Interviewer: A loop phenylalanine stands out in this site on the target, a bacterial (S)-ureidoglycine aminohydrolase cupin domain-containing protein.

The target sequence: MTASTFRLTPNPEGMTPSEFTNPSSFTTGDKTEMNLFAYASEDERLLSGVWECAPAREDYPDGYPVHEMMHIISGSVTLTQPDGRSETFTAGDTFFIPKGSPCTWENTQTMRKFYMIAGFV

The starting nanobody: EVQLVESGGGLVQPGRSLTLSCAASGFTLINYNVGWYRQAPGKQRELVAAIKFGYIIYADSVKGRFTISRDNAKNSIYLQMNSLRPEDTALYYCAAERVRAYGSYTYWGQGTQVTVSS

Computed backbone of the complex, before any changes:
Amino acid sequence: MTASTFRLTPNPEGMTPSEFTNPSSFTTGDKTEMNLFAYASEDERLLSGVWECAPAREDYPDGYPVHEMMHIISGSVTLTQPDGRSETFTAGDTFFIPKGSPCTWENTQTMRKFYMIAGFV
Amino acid sequence: EVQLVESGGGLVQPGRSLTLSCAASGFTLINYNVGWYRQAPGKQRELVAAIKFGYIIYADSVKGRFTISRDNAKNSIYLQMNSLRPEDTALYYCAAERVRAYGSYTYWGQGTQVTVSS
Repeated sequence: MTASTFRLTPNPEGMTPSEFTNPSSFTTGDKTEMNLFAYASEDERLLSGVWECAPAREDYPDGYPVHEMMHIISGSVTLTQPDGRSETFTAGDTFFIPKGSPCTWENTQTMRKFYMIAGFV
Repeated sequence: EVQLVESGGGLVQPGRSLTLSCAASGFTLINYNVGWYRQAPGKQRELVAAIKFGYIIYADSVKGRFTISRDNAKNSIYLQMNSLRPEDTALYYCAAERVRAYGSYTYWGQGTQVTVSS
């Protein structure tokens, strides 16, 4: 099959439950998490898609596990640095987390994002 | 032939430790998401621990007691199980998942029994 351009929309068909978030990291009774890998390079070193997650908080004191670019579709997420500085990203924002960046991830409401990840191998 | 082969199960007393190992043959684990799942009699198979694209995930019931690791040079994954409890009694499976756009497939081992009883 030859690769070609395709459209990725904010609410695509084929979203399925996913388990990238520790169950203990959810901060309400809602543990819903949904994902679609809309693109995977042939070597599977680059992945992109849509992800949605109920309110959660996760610490990455040893660093974020991937290089990740994100575009917030709905909701918001706050990233907090080890020194306590934080920034909140909301719908329409695009940002990048370099692999190895120590941080805390927190979304206090359900959020959805486009993402692209690499560096996990 | 593609295989995942678990080992290290057995009968142990509560509070003891076991290390489970899973060796892959016929394929290289480096590009796979890996995990341990368990199934007790009469229950659904449940996630125990996984490494998915570098994200490390634990079930609530085992977080702090179990540690998943992988050694790509040995084509193997491990589960260190500390402070074992009777409710950890189950058949433990390793799994390797390869992701594709709009899908994935998973190889499963045949399982190794862990029994925790006095």

What surrounds that residue?

Designer: Target F20 lies near hydrophobic F37, L47 and F120, and the site also includes acidic E19 and E44. Numbering is sequential along each chain, not by an antibody scheme. All structures and binding effects here are computed, not measured.

Interviewer: In the binder's CDR2, F53 rests against those four hydrophobic residues. What does F53L do?

Designer: The modelled interface deteriorates sharply, with no reliable placement of the binder. Leucine probably cannot fill the space as the aromatic ring does.

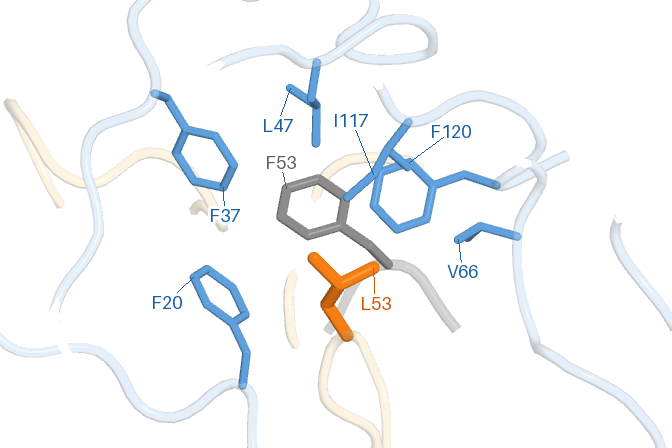
F53L near target F20, F37, L47 and F120, with the old side chain gray, the new one orange and target residues blue. Throughout, dashed lines are the polar contacts of just the one model drawn; some don't hold up in repeat predictions, and the text doesn't count them.

Interviewer: Binder I57, also in CDR2, lies along target F20, T21 and N22. How does I57W fare?

Designer: The modelled interface deteriorates. The pose is uncertain, and tryptophan may be too bulky beside this loop.

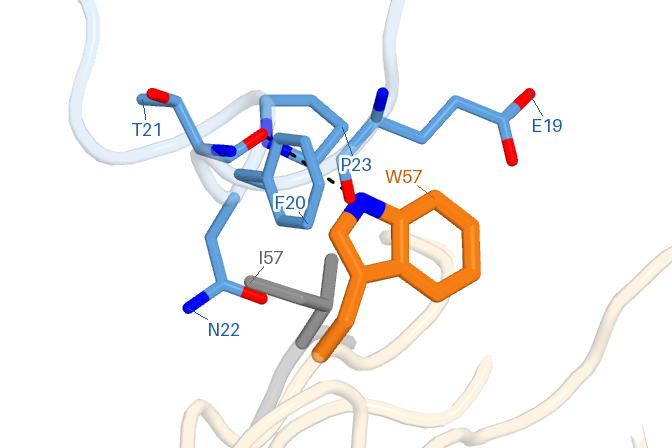
I57W beside target F20, T21 and N22.

Interviewer: Binder Y32 in CDR1 has no consistent target contact. What about Y32K?

Designer: The modelled interface improves, making this the best design so far. Lysine forms a salt bridge with target E44, replacing that of binder R98, while binder V99 gains a backbone hydrogen bond to E44. Position 32 seems well placed for a positive charge.

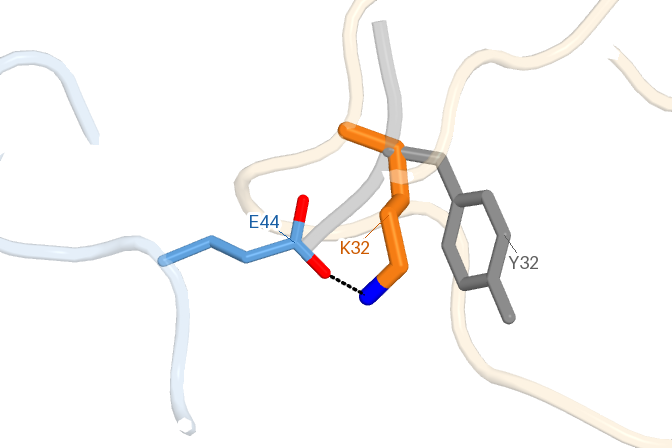
Y32K beside target E44.

Interviewer: With Y32K kept, consider K52V. This CDR2 lysine touches target F20 and forms a salt bridge with target E19.

Designer: There is a large deterioration in the modelled interface. Valine retains only F20, and binder D60 loses its contacts with target P23 and K31. The loss of reach, charge or both may be responsible.

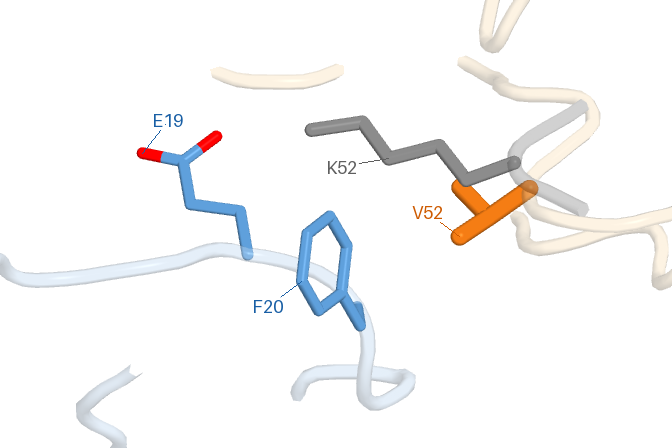
K52V beside target E19 and F20.

Interviewer: Binder Y102 in CDR3 touches target L36 and A38, and its backbone hydrogen-bonds to that of target F37. And Y102F?

Designer: The modelled interface deteriorates. Those contacts all persist, and binder R98 regains its salt bridge, so the contacts don't explain the cost of removing the hydroxyl.

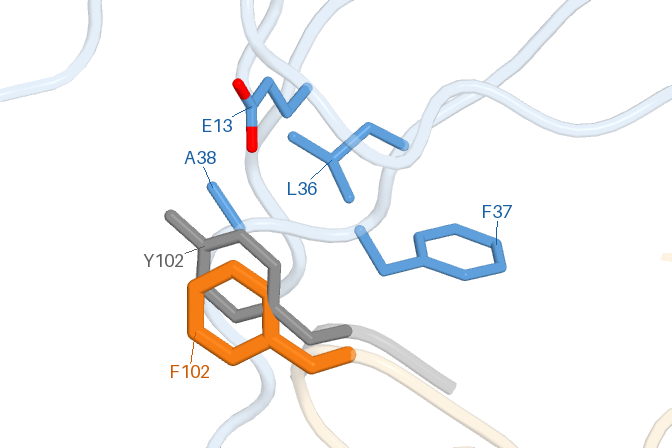
Y102F beside target L36, F37 and A38.

Interviewer: In CDR2, Y55 meets target Y60 and P65 and hydrogen-bonds to Y64. In CDR3, V99 meets target F37 and E44. What happens with Y55G+V99E?

Designer: The modelled interface deteriorates greatly, leaving no dependable pose. Glycine removes a packing ring, and glutamate brings negative charge near target E44. Either could hurt.

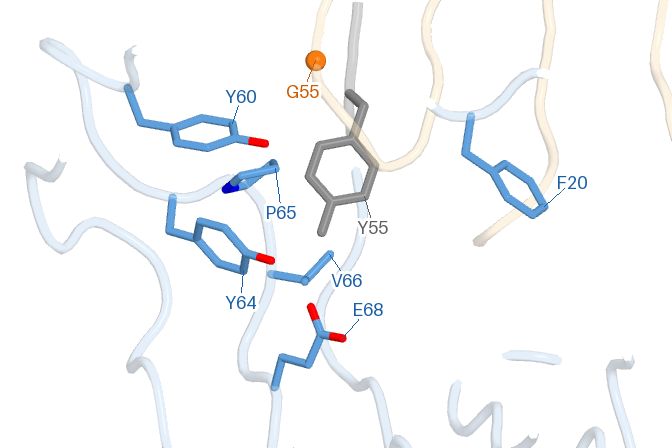
Y55G near target Y60, Y64 and P65.

Interviewer: V99N+A101V changes the same valine and a CDR3 alanine that only grazes target F37 through A40. How does it compare?

Designer: The modelled interface deteriorates severely, and the binder's placement is unclear. Asparagine may be too polar beside target F37, or valine too large against the strand.

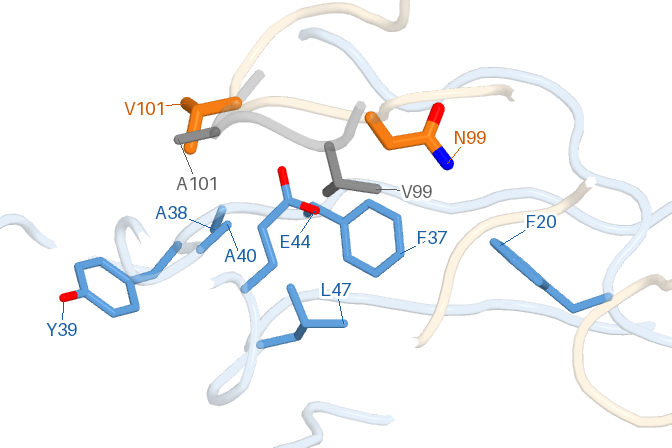
V99N+A101V near target F37, Y39 and E44.

Interviewer: What about F53V? The binder's ring currently touches target F20, F37, L47, I117 and F120.

Designer: A steep deterioration of the modelled interface follows, without a trustworthy pose. Valine, smaller even than leucine, probably cannot span this patch.

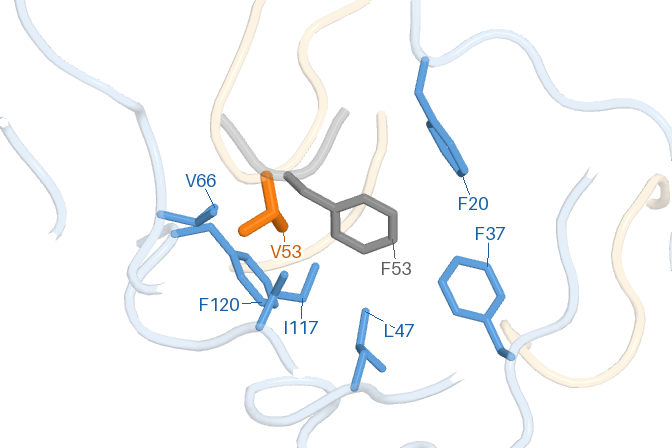
F53V laid onto the earlier design's pose, near target F20, F37, I117 and F120.

Interviewer: In CDR1, I30 now has no stable contact, while I56 in CDR2 makes a backbone hydrogen bond to target N22. What does I30E+I56P give?

Designer: The modelled interface improves, and both substitutions carry forward. Neither new residue holds a steady contact, but binder Y55 gains a hydrogen bond to the target D59 backbone, and binder V99 reaches target L47. Proline might stiffen CDR2, though neither substitution can be credited alone. Binder K52 loses its salt bridge to target E19, so that pairing appears dispensable.

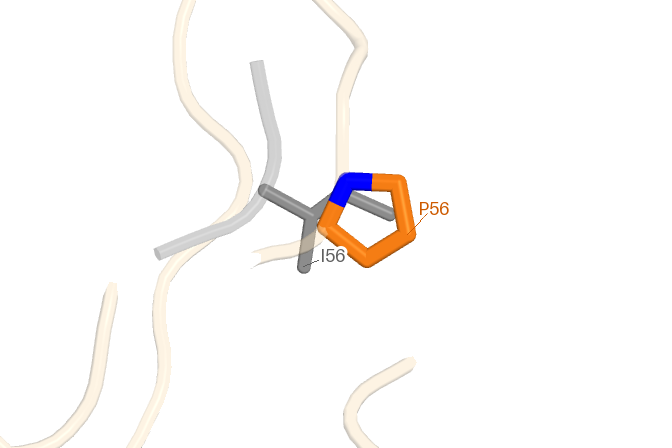
I56P, with no target residue close enough to be drawn.

Interviewer: In CDR3, A96 brushes target F20, and V99 contacts target F37, E44 and L47. How about A96V+V99R?

Designer: Against the best design so far, the modelled interface deteriorates heavily. No convincing pose emerges. Arginine may suit the hydrophobic contacts poorly, or the added valine may crowd the loop's base.

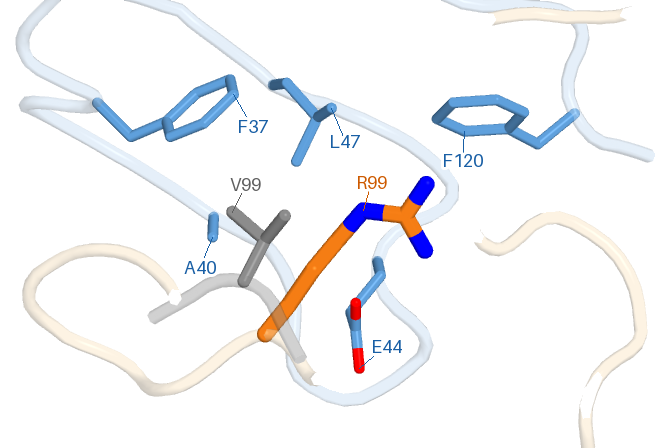
V99R laid onto the earlier design's pose, near target F37, E44 and L47.

Interviewer: And N31Y+V99R, pairing that valine substitution with one at a CDR1 asparagine touching target F120?

Designer: The modelled interface deteriorates sharply. Tyrosine keeps F120 and adds packing and a hydrogen bond with target R45. Arginine keeps target F37 and E44 but loses L47. Every design replacing binder V99 has suffered, suggesting that a compact hydrophobe belongs there, although each includes a second substitution.

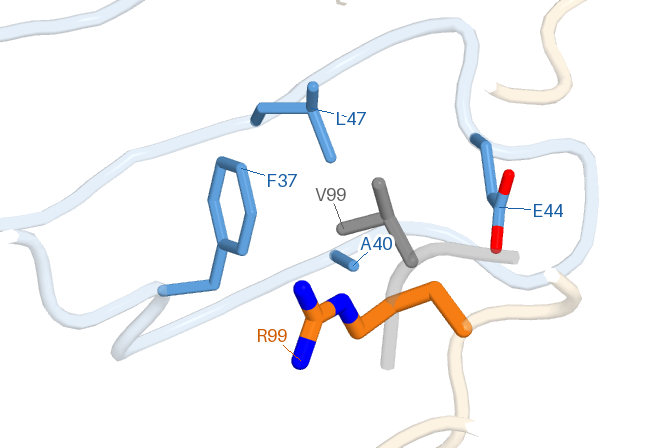
V99R beside target F37, E44 and L47.

Interviewer: Binder F53 here contacts target F37, L47 and F120, and binder A101 sits against target Y39. What comes of F53L+A101L?

Designer: The modelled interface deteriorates by a wide margin. Binder L53 touches target F20, F37, I117 and F120 but misses L47, while binder L101 has no lasting contact. Binder E30 and K52 gain salt bridges, but K32 loses its own. Either leucine may disturb the fit.

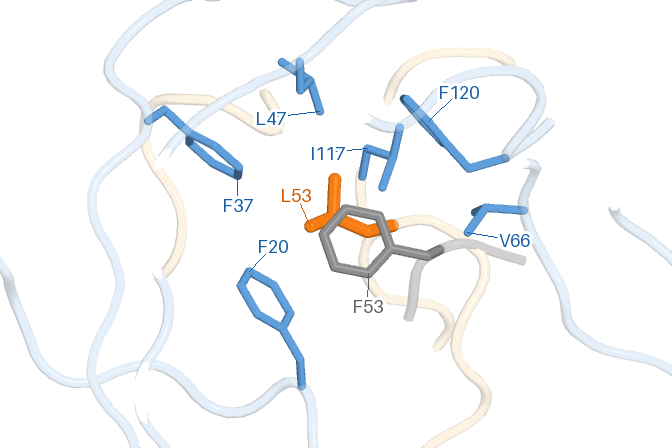
F53L among target F20, F37, I117 and F120.

Interviewer: In CDR1, N33 touches target F20, whereas Y105 in CDR3 has no regular partner. What about N33L+Y105E?

Designer: With this pair the modelled interface improves, and both are kept. Leucine still meets F20, and glutamate has no steady partner. Binder E30 and R98 pick up target V121 and E44 respectively, while the packing of binder V99 against E44 is lost. A nonpolar neighbor plausibly suits the F20 ring, but the glutamate could also contribute.

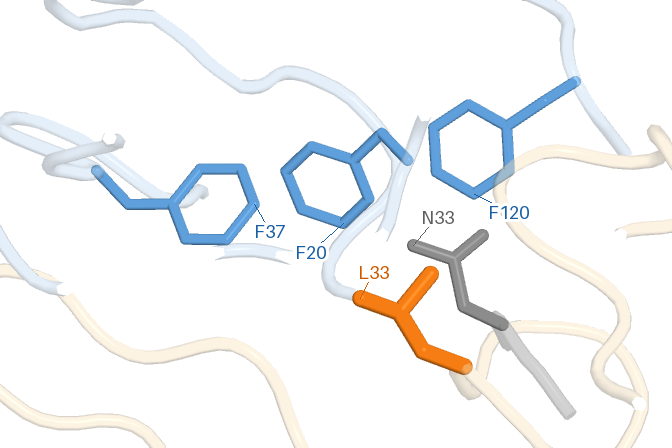
N33L near target F20, F37 and F120.

Interviewer: Binder A101 still rests on target Y39. What does A101L do alone?

Designer: The modelled interface deteriorates drastically, with no settled pose. This isolates position 101 and suggests little room against the strand, consistent with the earlier valine and leucine designs.

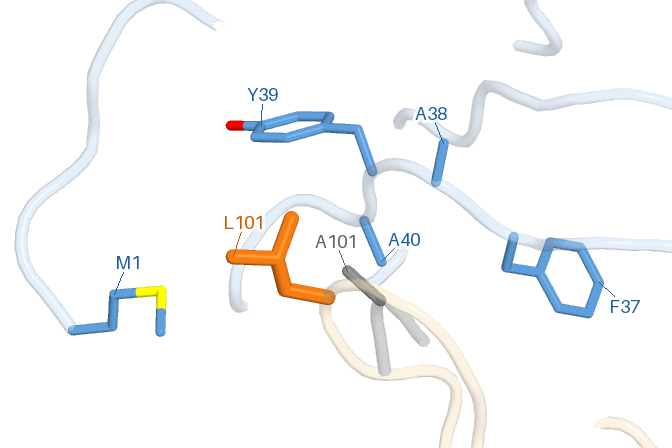
A101L near target A38, Y39 and A40.

Interviewer: Take F53L+S104Y. Binder F53 contacts all five of its hydrophobic partners, and S104 in CDR3 just skims target F37.

Designer: Again the modelled interface deteriorates greatly, and placement is uncertain. Losing the ring at 53 could suffice, given F53L alone, so the tyrosine's effect is unknown.

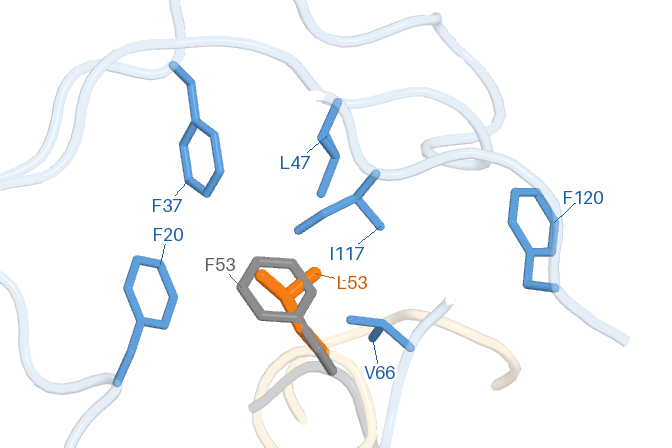
F53L near target F20, F37, L47, I117 and F120.

Interviewer: Binder L33 lies against target F20. How does L33I compare?

Designer: The modelled interface deteriorates. Isoleucine retains F20, and binder N31 and K52 gain contacts, but binder A101 loses target Y39. Branching closer to the backbone may shift the fit.

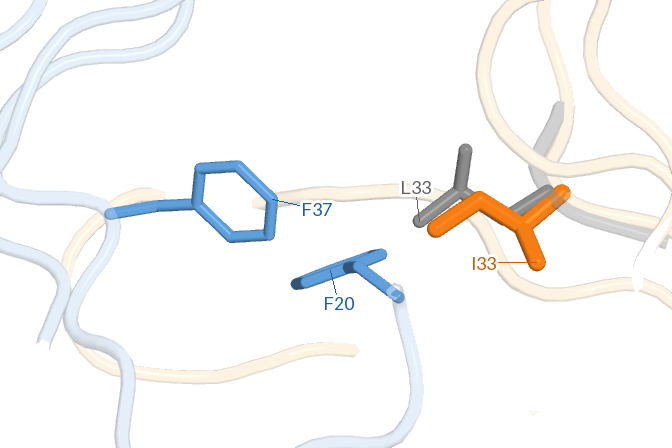
L33I beside target F20 and F37.

Interviewer: Which design comes out best overall?

Designer: The one with I30E+Y32K+N33L+I56P+Y105E, whose modelled interface improves greatly over the start and is confidently predicted.

Its sequence: EVQLVESGGGLVQPGRSLTLSCAASGFTLENKLVGWYRQAPGKQRELVAAIKFGYPIYADSVKGRFTISRDNAKNSIYLQMNSLRPEDTALYYCAAERVRAYGSETYWGQGTQVTVSS

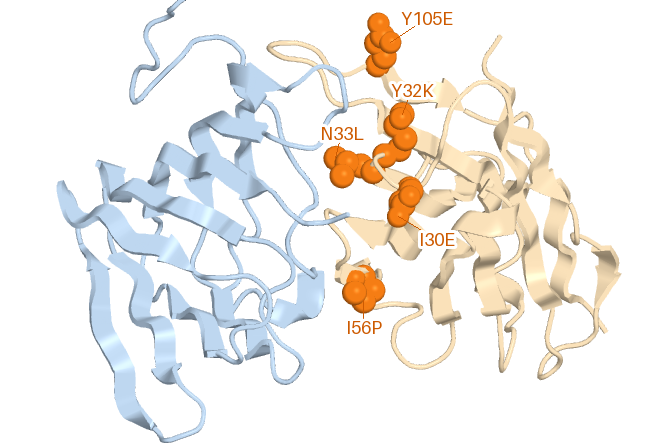
The whole final complex, with the target pale blue, the binder pale orange and side chains differing from the start as orange spheres.

Interviewer: What does this target want from a binder?

Designer: The predictions favor a closely fitted hydrophobic center: phenylalanine at binder 53, leucine over isoleucine at 33 and isoleucine over tryptophan at 57, all touching target F20. In CDR3 they favor small alanine at 101, tyrosine at 102 and probably valine at 99.

Around that center, they favor binder lysines at 32, pairing with target E44, and at 52. Binder Y55 packs against target Y60 and P65, while the CDR2 backbone and framework D60 and K63 hydrogen-bond to target N22 and S24. Binder E30, P56 and E105 have support only from paired substitutions.

For predicted binding, avoid smaller aliphatic residues at binder 53, valine at 52, added bulk at 57 or 101 and, less certainly, glycine at 55 or polar and charged side chains at 99.